Side-chain changes in a nanobody against a bacterial cold-shock domain protein

The target is a bacterial protein containing a cold-shock domain (CSD), a small fold known for binding single-stranded nucleic acids.

Target sequence: MRRGVVKWFDEVKGYGYLESESGEEIFVHFSNIEHDKRFKTLVPGAVVEYEAIIGEMGLKAIYVKELDQSVG

Starting nanobody (VHH): EVQLVESGGGLVQPGGSLRLSCAASGRLSSNNRMAWYRQAPGKGRELVAGIFSSGTTNYADSVKGRFTISRDNAKNTLYLQMNSLRPEDTAVYYCAALDLARLRLLSSPLDELFYWGQGTLVTVSS

The predicted pose of the binder on its target:
């Protein structure tokens, strides 16, 4: 399990990209987002935990979960 | 250690413009994200806009078309150009930075991964 940041996410098309700690782009389809809300979306700039595999089009996430950010 | 200092806040009439600056000092790796947040009285802190070191930007829906985030990597400075200001934009504006290399620190609370400035007040009022 790795951590990344949501780069962008298209809520209409249901996909987007994460950026890893080393600058790699990871494709995310909404079906791989762990979420208990009605719509599975990601907020740009949010920190996520994810697992990824190497696909034909590059890195793709098989699991993504937004991590809650505490405000102190 | 990274330090962030905001400037450029003030009092402005509705429809006016302001430009905020955030000077970053210290060791921030080349792979990072900087952002502007704001907090109105009695409300939570909300994202206004963010920009990755690669140049990719994101905006809150409430500011799209009115605000522009930018950065000057040579000066290590983040900017927010705010146009067509409205009373609801009144808030303390905070500069924030996330060094993406720090994401390797899995045991740290998430709020400790971010650097924050002390804020600059923007008041939009007649």
């Amino acid at each position: 399990m790795r951590r990344g940041v949501v780069k962008w996410f298209d809520e209409v098309k249901g996909y987007g990209y994460l950026e890893s700690e080393s600058g790699e782009e990871i494709f995310v389809h909404f079906s791989n987002i762990e979420h208990d809300k009605r719509f599975k979306t990601l907020v740009p700039g949010a920190v996520v935990e994810y697992e990824a595999i190497i696909g034909e089009m590059g890195l793709k996430a098989i699991y993504v979960k937004e991590l809650d950010q505490s405000v102190g | 250690e990274v330090q962030l200092v905001e400037s450029g806040g003030g009092l402005v009439q509705p429809g006016g413009s302001l430009r905020l600056s955030c000077a970053a000092s210290g060791r921030l790796s080349s792979n990072n994200r900087m952002a502007w947040y704001r907090q109105a009285p009695g409300k939570g802190r909300e994202l206004v806009a963010g920009i990755f070191s690669s140049g990719t930007t994101n905006y809150a829906d409430s500011v799209k078309g009115r605000f522009t985030i930018s950065r000057d990597n040579a000066k290590n400075t983040l900017y927010l150009q705010m146009n067509s200001l409205r009373p609801e934009d009144t808030a303390v504006y905070y500069c924030a930075a996330l060094d993406l290399a720090r994401l390797r620190l899995l045991s740290s609370p998430l709020d400790e991964l971010f650097y924050w400035g002390q804020g600059t007040l923007v008041t939009v009022s007649s």

The site on the target includes strand residues Arg3 through Trp8, Glu19, Gly23, Gly45 and Val47, and loop residues Glu21, Ser22, Pro44 and Leu67 through Gly72. Numbering runs sequentially along each chain and follows no antibody scheme.

Every verdict on binding here, like every structure, comes from computation rather than measurement. Each step changes the binder and compares it with the reference, the best design so far, beginning with the starting nanobody.

1. What happens on changing Asn31 to Tyr in CDR1 and Leu110 to Lys in CDR3? Prediction: The pair is very damaging. In the reference, Asn31 hydrogen-bonds to the backbone of target Glu21, and Leu110 rests against target Val47, Leu67 and Gln69. The variant cannot be placed reliably on the target. A charge on that largely nonpolar patch may be costly, though neither change is tested alone.

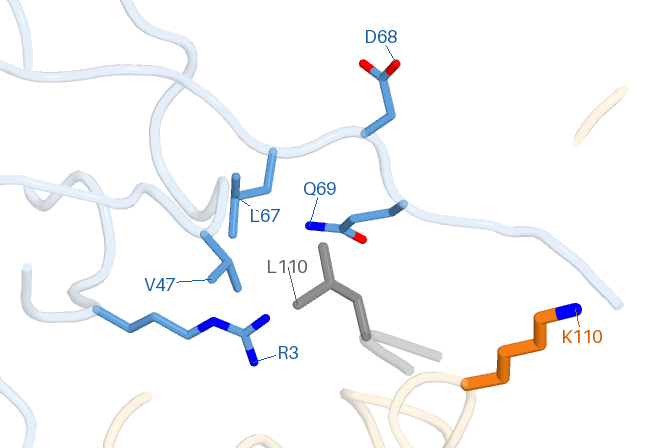
Leu110 to Lys, overlaid on the reference pose, with the old side chain gray, the new one orange and target Arg3, Val47, Leu67 and Gln69 blue. Each close-up shows one of several predicted models, with close polar atoms joined by dashes; the discussion ignores those that don't recur across predictions.

2. How do Leu100 to Phe and Ala101 to Lys, both in CDR3, fare? Prediction: They are expected to enhance affinity, and this design becomes the reference. Phe100 keeps leucine's contacts with target Val5, Glu19 and Glu21, perhaps covering them more fully. Ala101 grazes target Glu21, whereas Lys101 has no lasting partner. Binder Asn31 shifts its hydrogen bond to the backbone of target Ser22, and binder Arg45 gains contact with target Val71. Either change could be responsible.

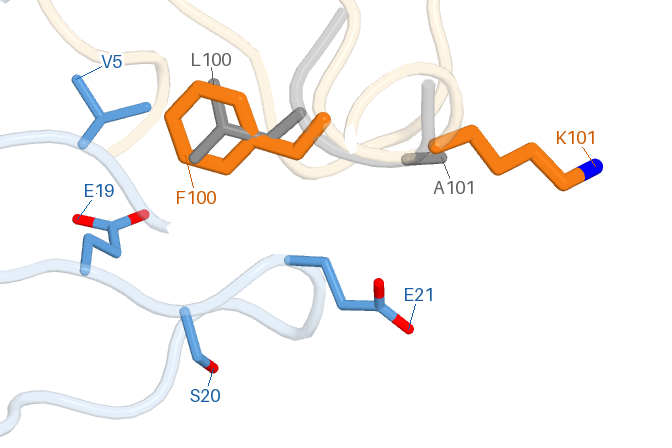
Leu100 to Phe and Ala101 to Lys beside target Val5, Glu19 and Glu21.

3. What about Asn58 to Pro in CDR2 with Phe114 to Arg in CDR3? Prediction: A large loss is expected. Asn58 normally hydrogen-bonds to the backbone of target Lys7 and touches Pro44, while binder Phe114 lies against target Val47. No dependable complex emerges. Proline cannot supply that bond, and arginine brings charge to a nonpolar contact, so both are suspects.

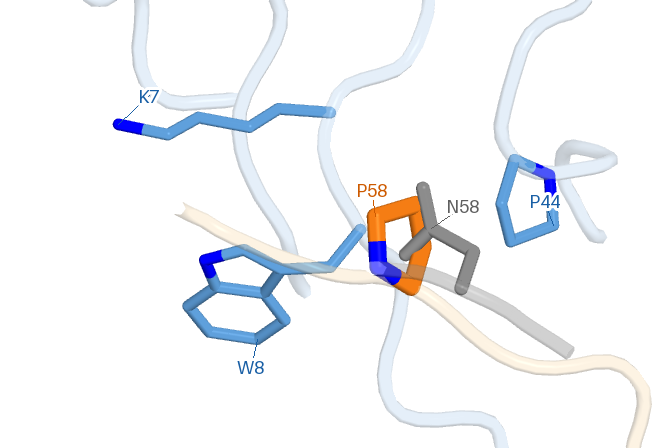
Asn58 to Pro near target Lys7, Trp8 and Pro44.

4. Does Ser54 to Asn in CDR2 make a difference? Prediction: It is expected to reduce affinity. Both side chains only skim target Lys7 and Glu19, so the contacts do not explain the loss.

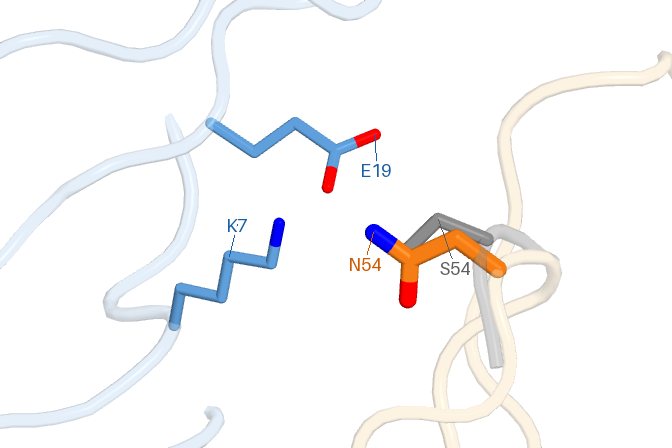
Ser54 to Asn beside target Lys7 and Glu19.

5. What does Leu110 to Asp do? Prediction: This change alone is severely damaging. Leucine sits against target Val47 and Leu67, and with aspartate the binder finds no convincing position. Nonpolar neighbours probably cannot compensate a carboxylate for losing its surrounding water.

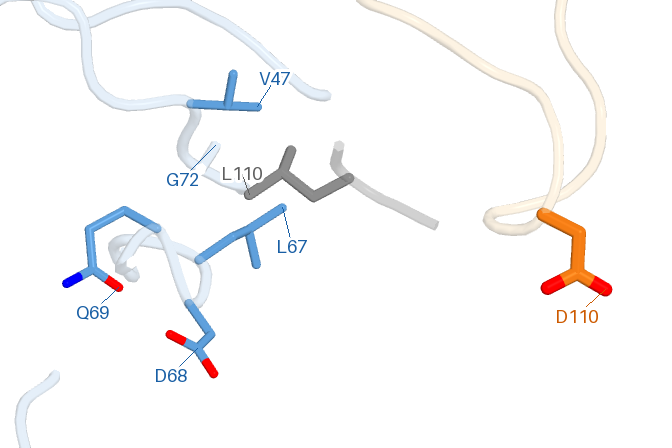
Leu110 to Asp, overlaid on the reference pose, near target Val47, Leu67 and Gln69.

6. How does CDR3 respond to Phe100 to Arg and Leu105 to Asp? Prediction: Affinity is expected to fall sharply. Phe100 covers target Val5, Glu19 and Glu21, and the backbone of binder Leu105 hydrogen-bonds to target Arg3. The variant's placement is uncertain, although both new charges look complementary to the target. Nonpolar packing may matter more here than charge pairing.

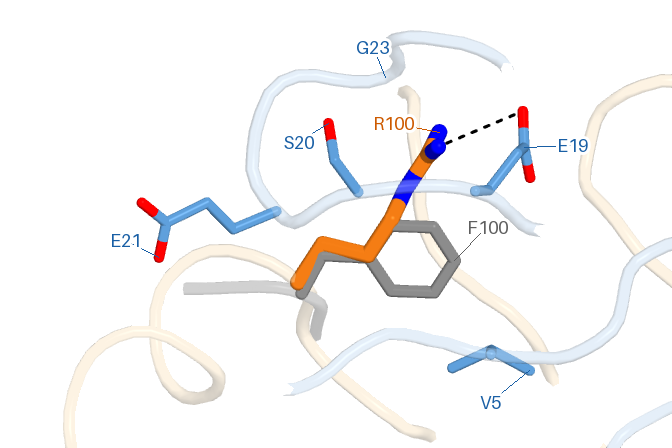
Phe100 to Arg near target Val5, Glu19 and Glu21.

7. What follows from Arg104 to Phe and Leu106 to Thr, also in CDR3? Prediction: The result is a large predicted loss. Phe104 still touches target Glu21 but lacks arginine's salt bridge to it. Leu106 leans on target Arg3 and hydrogen-bonds to it through the binder backbone, whereas Thr106 hardly reaches it. Both losses plausibly contribute.

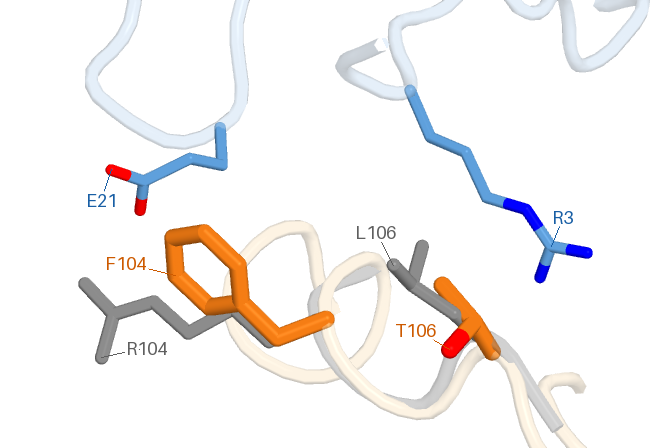
Arg104 to Phe and Leu106 to Thr with target Arg3 and Glu21.

8. What if Arg33 to Phe in CDR1 accompanies Phe52 to Trp in CDR2? Prediction: Together they are highly damaging. In the reference, Arg33 meets target Gly45, and Phe52 lies across target Val5, Lys7 and Glu19. The variant has no trustworthy bound arrangement, possibly because one or both new rings fit poorly.

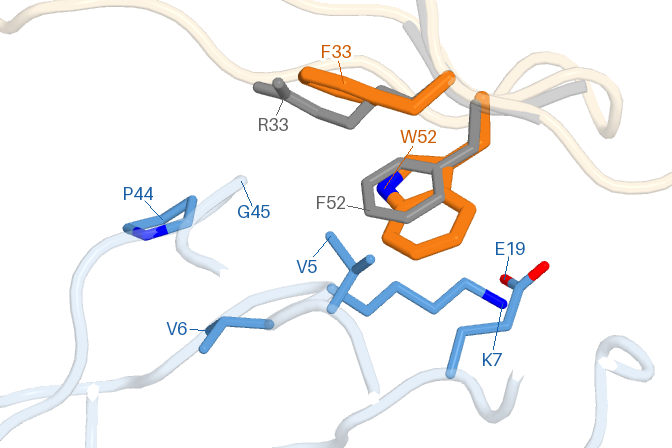
Arg33 to Phe and Phe52 to Trp, overlaid on the reference pose, near target Val5, Lys7, Glu19 and Gly45.

9. How does Phe52 to Trp fare alone? Prediction: It is expected to reduce affinity greatly. Phenylalanine's fit against target Val5, Lys7 and Glu19 gives way to an unresolved interface. Tryptophan is also aromatic, so its greater size or different shape is the likely problem.

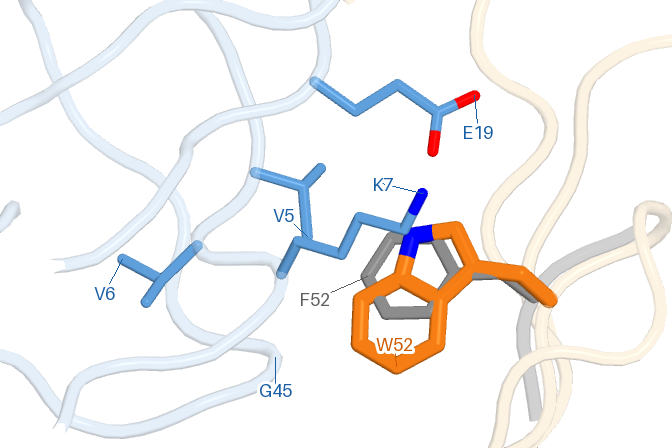
Phe52 to Trp beside target Val5, Lys7 and Glu19.

10. What comes of Ser54 to Trp with Asn58 to Leu? Prediction: The modelled loss is large, and the binder's position is unclear. Tryptophan adds bulk where serine just brushes target Lys7 and Glu19. Leucine resembles asparagine in size but cannot reproduce its hydrogen bond to the target's Lys7 backbone. Either could explain the result.

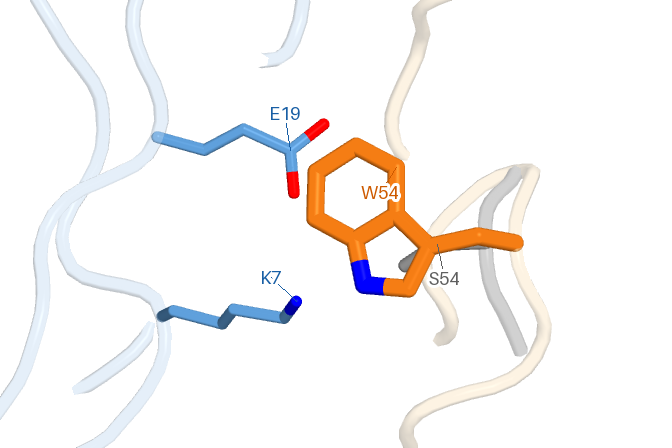
Ser54 to Trp, overlaid on the reference pose, near target Lys7 and Glu19.

11. What is the effect of Asn31 to Val with Thr56 to Ser? Prediction: Expected affinity drops steeply. Asn31 touches target Ser22 and bonds to its backbone, while Thr56 in CDR2 contacts target Lys7. The variant yields no reliable complex. Valine lacks a polar group and serine lacks threonine's methyl, and either absence might matter.

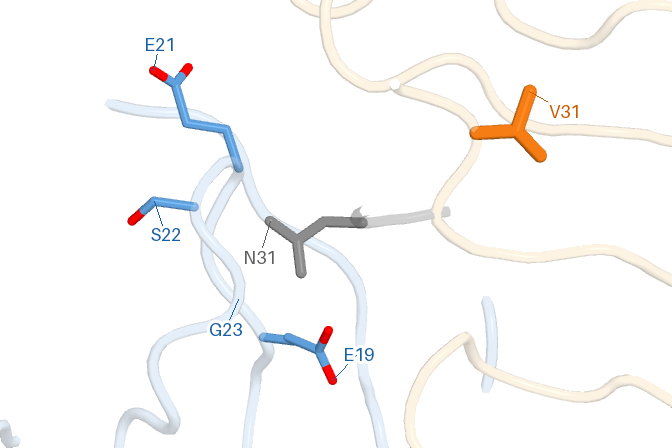
Asn31 to Val, overlaid on the reference pose, near target Glu21, Ser22 and Gly23.

12. How do Arg104 to His and Leu110 to His compare with the reference? Prediction: They are strongly damaging, leaving no settled interface. Shorter and mostly neutral, histidine probably cannot replace arginine's salt bridge to target Glu21. It may also be too polar for leucine's place against target Val47 and Leu67.

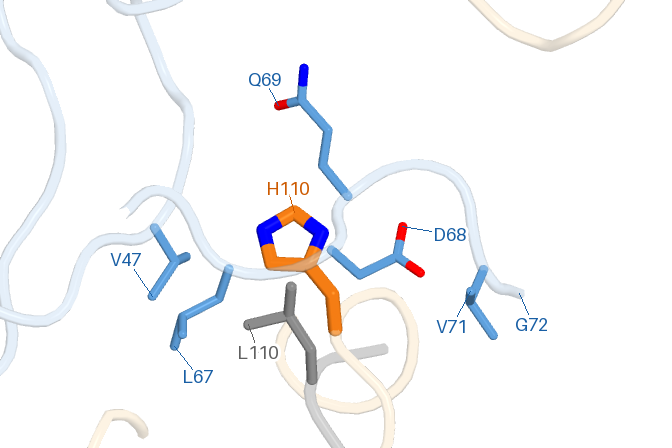
Leu110 to His near target Val47, Leu67 and Gln69.

13. What happens with Asn31 to His plus Ser108 to Arg? Prediction: The pair is predicted to be advantageous and joins the reference. His31 keeps the contact and backbone hydrogen bond with target Ser22 and also reaches Gly23, suggesting that a polar ring suits this spot. In CDR3, Ser108 grazes target Arg3, while Arg108 holds no consistent contact. Binder Asp111 gains a hydrogen bond to target Ser70. The benefit cannot be assigned to one change.

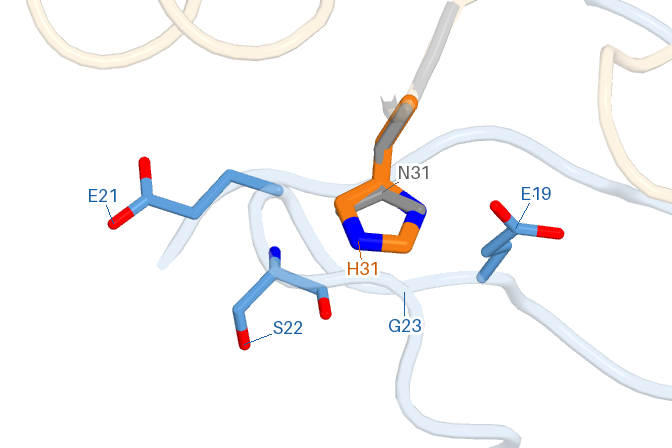
Asn31 to His beside target Glu21, Ser22 and Gly23.

14. Does Arg33 to Ser matter? Prediction: It brings a large predicted loss. Arginine rests on target Gly45, and with serine no clear binding mode appears. Glycine has no side chain to offer, so the binder may need arginine's reach.

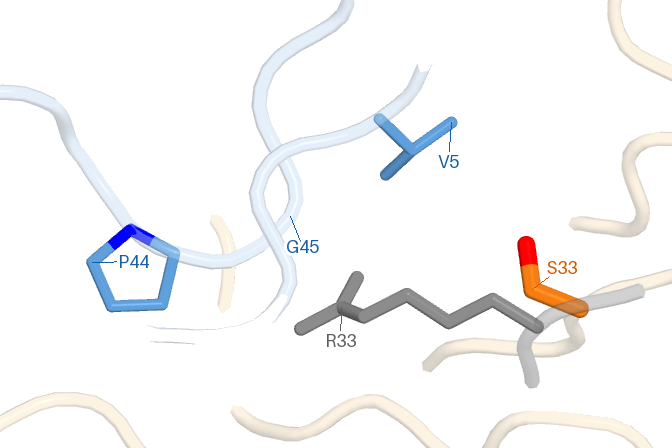
Arg33 to Ser near target Val5, Pro44 and Gly45.

15. What does Leu110 to Val do? Prediction: It gives a predicted gain, and the variant becomes the reference. Valine retains leucine's contacts with target Val47, Leu67 and Gln69. Binder Tyr37 now touches target Val71, and the backbones of binder Leu105 and Leu106 regain hydrogen bonds to target Arg3. A smaller nonpolar side chain may let CDR3 settle more closely.

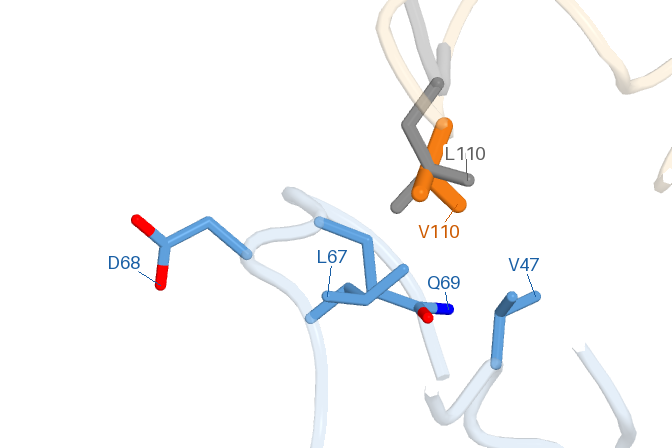
Leu110 to Val beside target Val47, Leu67 and Gln69.

16. How do Asn58 to Thr and Arg104 to Tyr fare? Prediction: They are expected to reduce affinity. Thr58 still touches target Pro44 but loses the bond to the target's Lys7 backbone. Tyr104 stays against target Glu21, with a hydrogen bond replacing the salt bridge. Either trade could account for the decline.

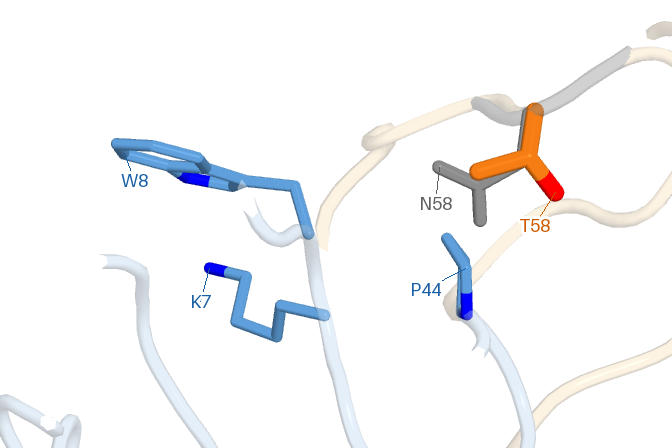
Asn58 to Thr near target Lys7, Trp8 and Pro44.

The best design is the reference from step 15, predicted to bind far better than the start. It carries Asn31 to His, Leu100 to Phe, Ala101 to Lys, Ser108 to Arg and Leu110 to Val.

Final sequence: EVQLVESGGGLVQPGGSLRLSCAASGRLSSHNRMAWYRQAPGKGRELVAGIFSSGTTNYADSVKGRFTISRDNAKNTLYLQMNSLRPEDTAVYYCAALDFKRLRLLSRPVDELFYWGQGTLVTVSS

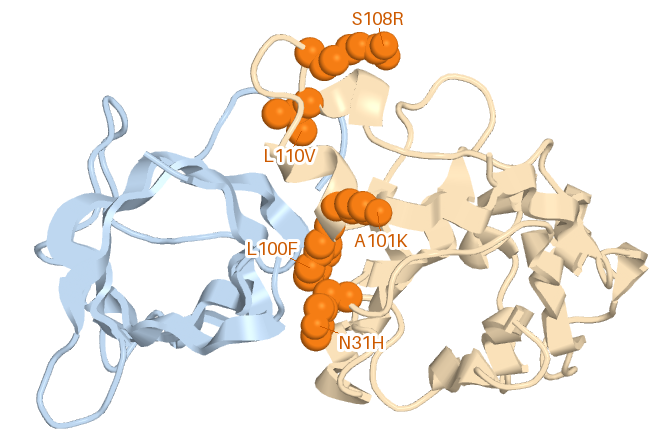
The final complex, with the target pale blue, the binder pale orange and side chains that differ from the start as orange spheres.

For this target, the predictions favor well-sized nonpolar side chains on the strands: binder Phe52 and Phe100 over target Val5 and Glu19, and a compact Val110 against target Val47 and Leu67. Binder Leu103, never varied, also meets target Val47, while framework Tyr37, Arg45 and Trp116 contact target Val71.

Around this core, they favor a hydrogen-bonding His31 for the target's Ser22 backbone, Asn58 for its Lys7 backbone, a long Arg33 over its Gly45, a positive Arg104 for its Glu21, and a CDR3 backbone within reach of its Arg3. The evidence at binder positions 31, 58, 100 and 104 comes only from paired changes. Single changes give the clearest things to avoid in the binder: tryptophan at 52, serine at 33, aspartate at 110 and, less severely, asparagine at 54.